Q: The target is a DUF4399 domain-containing protein from Gammaproteobacteria. Its sequence is: MQKILLSLALFSLQIFSLELSPGLSNASVYFISPLNNQVVENKFIVKFGLKDFGVAPAGIPLDGTGHHHLIIDSKLPGFDLPIPADKNHVHFGKGQTETQVVLTPGVHTLQLLLGDYRHIPHDPPIFSKRISVNVQSN

The starting minibinder is: GAQREEVDESVKEIFKEAVEEFKQEDNFRGFEAFRSKGKYYLVIFDRDGDYDMYFIDDNGELRKYENDQ

Backbone model:
């Protein structure tokens, strides 16, 4: 009987129009480091903060939580699909709050965007100010 | 209408088959299926906190969404 119920649940897969996870207007995501316009080595640590919202791994549907995505040298993505995962969009789906970044010399931009358990932004979306860093020539 | 429902059922079968295949992998954690702006998406979550996303292309075939090549 338990196997029959599980099979029926799996065969009853439903496809709904996307509903965004609820955000909070007082929630904020921010850089602990680096600071805006900071001069950094070409290999440096980025540390993320989150206020008035919880950090949780991807794949766990729990309101009031999300995980950080680091956007490098790109605009914010659309808020209606999973945030891209590529060299310009690094996700931290285990709930990591810091990472080492390696960038070429010159000016780069960094921005944080919170994703829900599906890697989809919340409504309202929770993202940081965009900052610039000056990566040293070696 | 009926045409919309028929498309949804065809996509549901494709997604069900894919999920059954992914469930055999040790790192499978779960999935979500949704429609956005007339396109159908399947997101497969793993235990490492990562995901793969798939979509139904214009030919009705399941394709893996590739962000970076």
């Amino acid at each position: 009987m338990q196997k029959i119920l599980l099979s029926l649940a799996l065969f009853s897969l439903q496809i709904f129009s996307l509903e965004l996870s609820p955000g909070l207007s007082n929630a904020s995501v921010y850089f602990i480091s680096p600071l805006n316009n900071q001069v950094v080595e070409n290999k440096f640590i980025v540390k993320f903060g989150l206020k008035d919202f919880g950090v949780a791994p991807a794949g766990i549907p729990l309101d009031g939580t999300g995980h950080h995505h680091l956007i490098i040298d790109s605009k914010l993505p659309g808020f209606d699909l999973p945030i891209p995962a590529d060299k310009n969009h690094v996700h931290f789906g285990k709930g990591q709050t810091e990472t080492q970044v390696v960038l070429t010399p010159g000016v780069h931009t960094l921005q944080l965007l919170l994703g829900d358990y599906r890697h989809i932004p919340h409504d309202p979306p929770i993202f940081s100010k965009r900052i610039s860093v000056n990566v040293q020539s070696n | 209408g009926a045409q919309r429902e028929e498309v949804d059922e065809s996509v549901k079968e494709i997604f069900k088959e894919a999920v059954e295949e992914f469930k055999q992998e040790d790192n499978f954690r779960g999935f979500e299926a949704f429609r956005s702006k007339g396109k159908y998406y399947l997101v497969i979550f793993d235990r490492d906190g990562d995901y793969d996303m798939y979509f139904i292309d214009d030919n009705g075939e399941l394709r893996k969404y590739e962000n970076d090549q």

A: All structures and binding outcomes here are computed predictions, not laboratory measurements.

Q: What does R35→T/N67→K do to the starting binder?

A: It performs about the same in silico, so the baseline stays. Binder position 35, in the first strand, hydrogen-bonds to target F16 and L18 through its backbone, which threonine does as well as arginine. The binder's loop residue 67 goes from resting on target A85 to grazing A85 and D86. Binder A33 gains contact with target I15 and a backbone bond to F16, without net benefit.

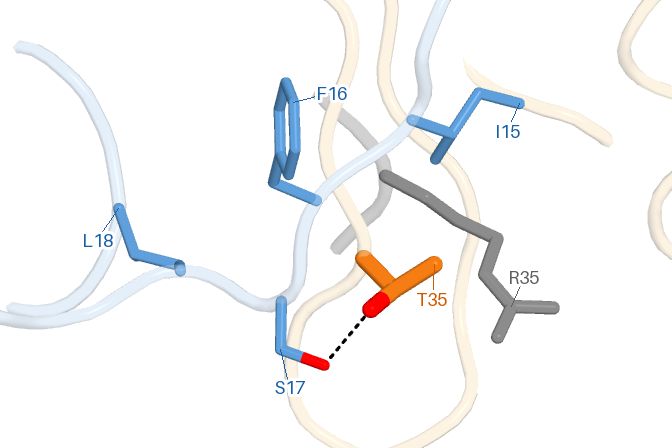
R35→T beside target I15, F16, S17 and L18, with the old side chain gray, the new one orange and target residues blue. Here and below, any dashes link polar atoms that lie close in one sampled model; the text counts only contacts that most of the models share.

Q: What about D50→G, in the binder's third strand?

A: The prediction is essentially level, and the mutation is dropped. The aspartate hydrogen-bonds to target H91, while glycine hardly reaches it, so that bond appears dispensable.

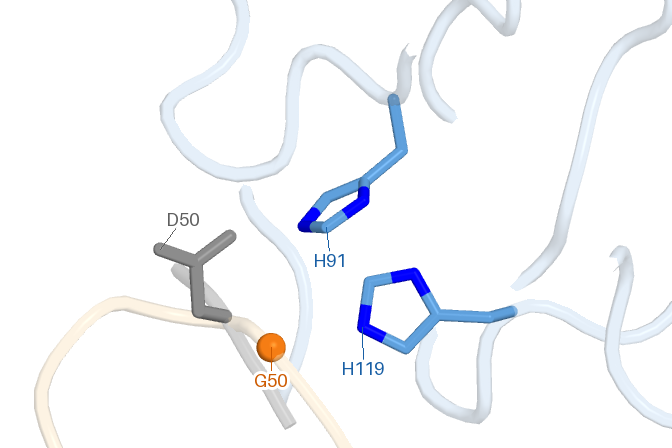
D50→G with target H91 and H119.

Q: And D50→Q/D68→H?

A: This pair underperforms in silico, and the binder cannot be placed reliably. In the baseline, binder D50 bonds to target H91 and loop residue D68 lies against target D86. Since glycine is tolerated at 50, losing the aspartate is an unlikely explanation alone. The longer glutamine or the new histidine could be responsible.

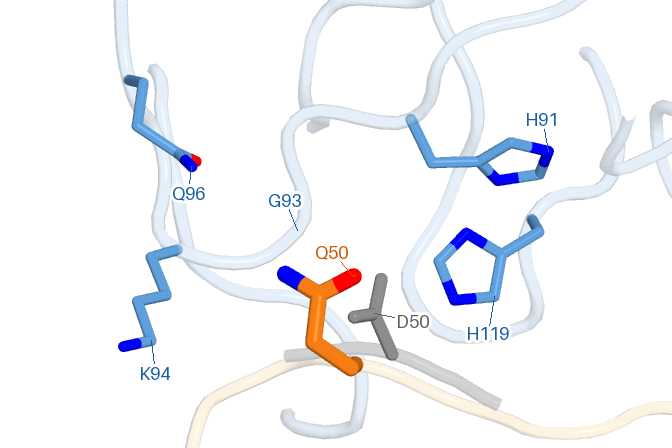
D50→Q with target H91, G93, K94, Q96 and H119.

Q: The next round is F34→Y/Y51→F. How does it fare?

A: It underperforms the baseline in silico, leaving the binding mode uncertain. Binder F34, in the first strand, sits against target L18 and I120, a nonpolar patch that may not welcome a hydroxyl. Binder Y51, in the third strand, contacts target P82 and H119 and bonds to the I83 backbone, which phenylalanine's side chain cannot do. Neither mutation is isolated.

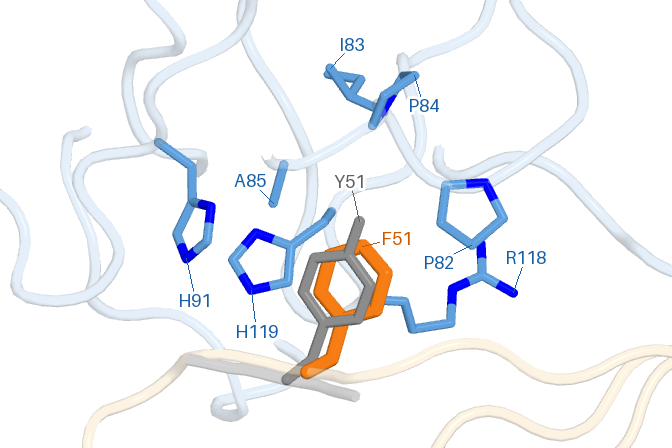
Y51→F with target P82, I83, P84, A85, H91, R118 and H119.

Q: What happens with F34→D alone?

A: The design underperforms by a wide margin in silico, with no dependable placement. A short, charged side chain replaces the ring that covers target L18 and I120. That probably sacrifices hydrophobic contact and puts a charge where it is hard to solvate.

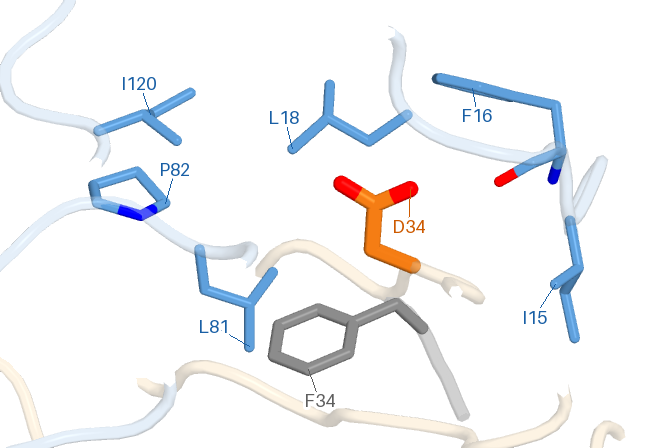
F34→D with target I15, F16, L18, L81, P82 and I120.

Q: How about F45→L/Y51→D?

A: In silico it underperforms, and its position on the target is unresolved. Binder F45, in the second strand, normally lies across target G59, Y117 and R118, and leucine offers less surface. Aspartate at binder position 51 brings a charge toward target P82 in place of a ring. Either could matter.

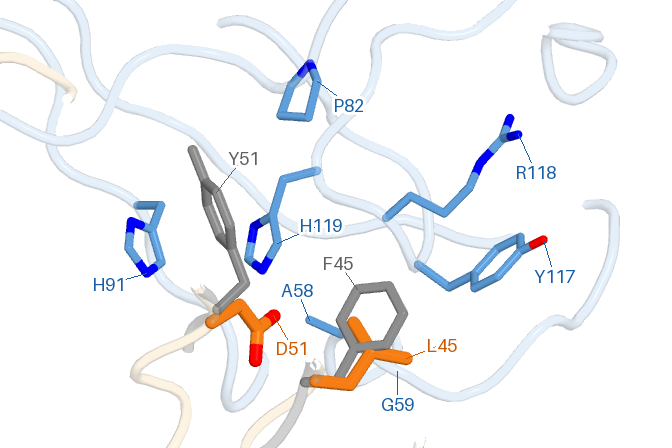
Y51→D/F45→L, overlaid on the earlier design's pose, with target A58, G59, P82, H91, Y117, R118 and H119.

Q: What comes of S36→K/V43→E?

A: They underperform severely in silico, and no trustworthy complex emerges. Binder S36, in the first strand, fits against target L18 and bonds to the D80 backbone. Binder V43, in the second, just brushes target P82. Lysine may be too long for the first site, or glutamate may disturb the binder's sheet beside a nonpolar surface.

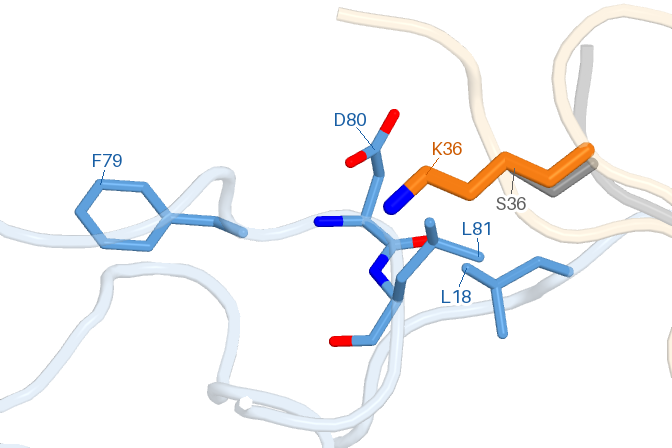
S36→K, overlaid on the earlier design's pose, with target L18, F79, D80 and L81.

Q: And V11→E/N67→G?

A: Here the variant underperforms in silico, without a reliable docking arrangement. Binder V11, in the helix, contacts target I15, a poor partner for glutamate. Glycine removes the side chain that the binder's loop rests on target A85 and may loosen that loop. The two effects cannot be separated.

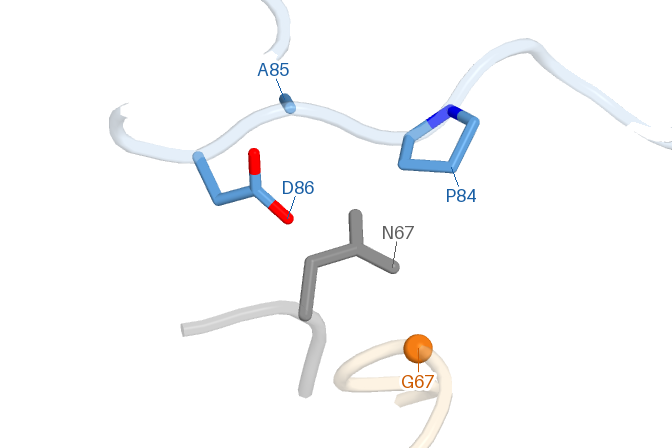
N67→G, overlaid on the earlier design's pose, with target P84, A85 and D86.

Q: What does G49→H do, in the binder's third strand?

A: It outperforms the starting design in silico and becomes the baseline. Glycine only skims target A58, H91, G93 and H119. Histidine settles against target P57, G93 and K94 and hydrogen-bonds to the A58 backbone. The ring apparently fills space that glycine leaves empty.

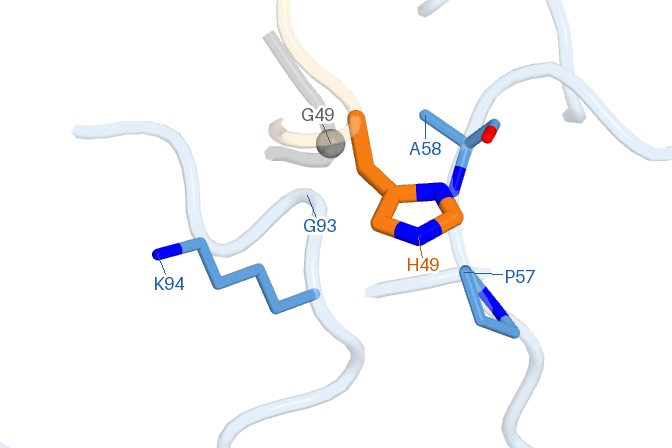
G49→H with target P57, A58, G93 and K94.

Q: With H49 in place, what about Y41→F/Y51→L?

A: The pair outperforms strongly in silico, and both mutations carry forward. In the binder's second strand, F41 keeps tyrosine's contact with target L81 and adds P82, nonpolar partners that suit a ring without a hydroxyl. Binder L51 gives up target P82, H91 and the I83 backbone bond, and lies against R118 and H119.

Nearby, binder Y65 gains a bond to the target P82 backbone. Binder K16 and A33 pick up target L13 and I15, while binder E32 and F45 leave target R118 and H49 loses its A58 bond. A better overall fit seems likely, though neither mutation can be credited alone. The I83 bond is evidently not essential.

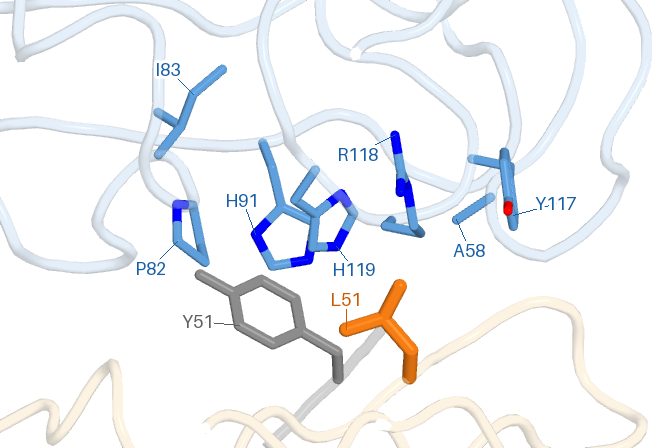
Y51→L with target A58, P82, I83, H91, Y117, R118 and H119.

Q: How does F41→Q/Y65→H compare?

A: It underperforms in silico and is set aside. Binder Q41 still reaches target L81 but loses P82. In the binder's loop, H65 makes no lasting target contact, whereas tyrosine both touches P82 and bonds to its backbone. Gains elsewhere, including a salt bridge from binder D50 to target K94, do not compensate, which suggests that covering P82 matters.

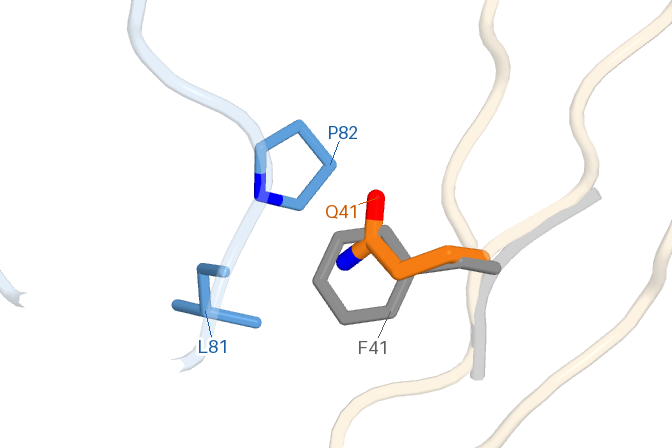
F41→Q with target L81 and P82.

Q: What about K12→M/F31→Y?

A: The computed result is about even, so neither is kept. On the binder's helix, methionine touches target L13 and I15 just as lysine does, presumably because both offer a long nonpolar stretch. In its first strand, tyrosine preserves phenylalanine's contact with target L13.

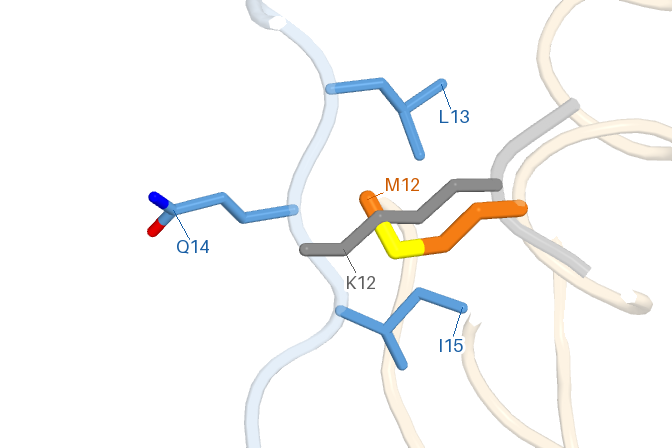
K12→M with target L13, Q14 and I15.

Q: And F15→I, in the binder's helix?

A: It roughly matches the baseline in silico and is not adopted. Isoleucine keeps target L13 but loses target I15, as do binder V11 and A33. Meanwhile, binder F45 and N67 gain target R118 and P84. A smaller hydrophobic side chain seems sufficient here.

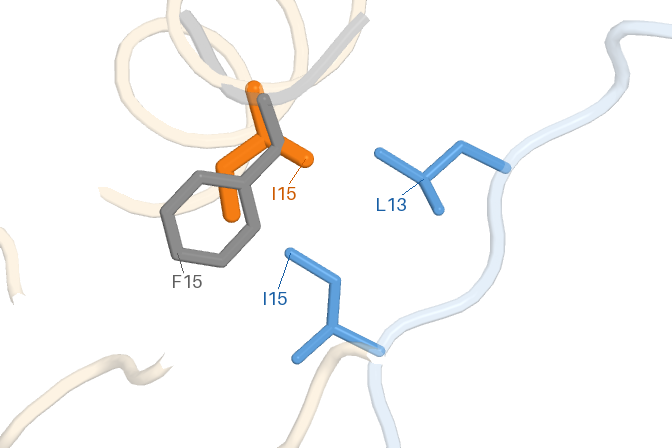
F15→I with target L13 and I15.

Q: What is the effect of F31→L?

A: Leucine underperforms in silico. This first-strand position of the binder now scarcely reaches target L13, and binder K16 loses its contacts with target F11 and L13. Since tyrosine is tolerated in the earlier pair, an aromatic ring probably supplies the reach needed to hold this target segment.

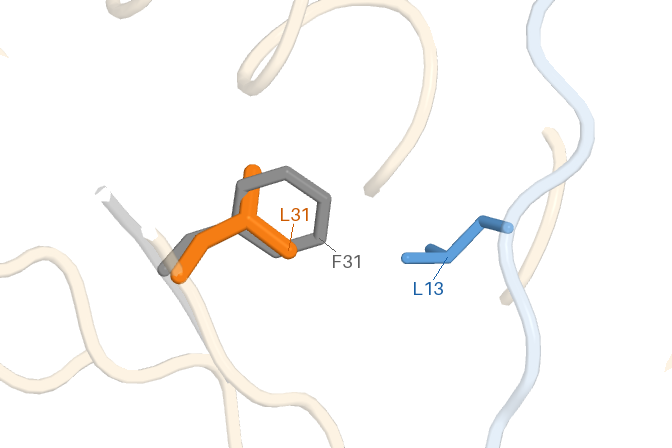
F31→L with target L13.

Q: How does the round with F15→N/K23→R go?

A: The design underperforms in silico. In the binder's helix, asparagine loses phenylalanine's hold on target L13 and I15, and binder K16 loses target F11. Helix position 23 has no persistent target contact as either lysine or arginine. The polar residue at 15 is therefore the likelier cause, though it is not tested alone.

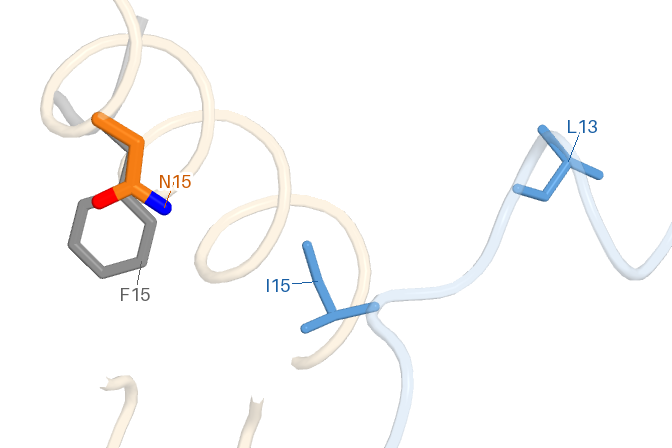
F15→N with target L13 and I15.

Q: What about Y65→W/D68→S, both in the binder's loop?

A: Together they outperform the baseline in silico and are kept. Tryptophan retains the contact and backbone bond with target P82 and extends onto L81. Binder D68 only grazes target A85 and D86, and serine makes no sustained contact. Binder V19, K37 and F45 also gain target F11, L81 and R118, respectively. The broader ring plausibly helps, but so might removing a negative charge near target D86.

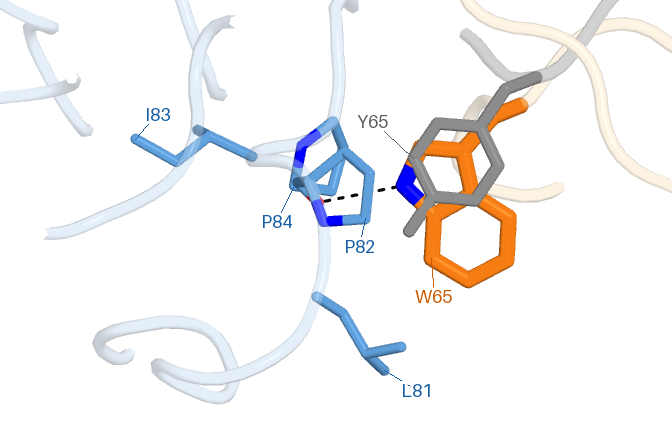
Y65→W with target L81, P82, I83 and P84.

Q: Which design is best overall?

A: The one carrying Y41→F/G49→H/Y51→L/Y65→W/D68→S. It far outperforms the start in silico, with a confidently predicted interface. Its sequence is: GAQREEVDESVKEIFKEAVEEFKQEDNFRGFEAFRSKGKYFLVIFDRDHDLDMYFIDDNGELRKWENSQ

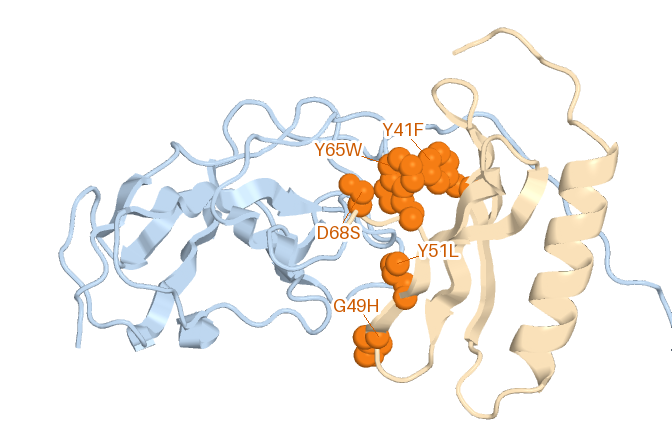
The whole final complex, with the target pale blue, the binder pale orange and side chains that differ from the start as orange spheres.

Q: What does this target want from a binder?

A: The predictions favor nonpolar coverage of its loops. Binder F34 covers target L18 and I120, and F41, M53 and W65 gather around target L81 and P82. Against target F11, L13 and I15, the binder does best with an aromatic residue at 31 and a hydrophobic one at 15, supported by V11 and V19. On the other side, binder F45 and L51 meet the target's Y117 to H119 stretch, and histidine is preferred over glycine at 49, where it ends up against target P57 and I60.

Polar contacts frame these patches. The binder's backbone at 35 pairs with target F16 and L18, binder S36 and K37 engage target D80, and binder E32 bonds to target Y117, although these bonds are not individually tested. Binder positions 12, 35 and 50 tolerate the methionine, threonine and glycine tried there.

The predictions argue most clearly against aspartate at binder position 34 and leucine at 31. With less certainty, because the mutations come in pairs, they also disfavor charged or polar replacements at 11, 15, 41, 43 and 51, a long lysine at 36, and histidine at 65.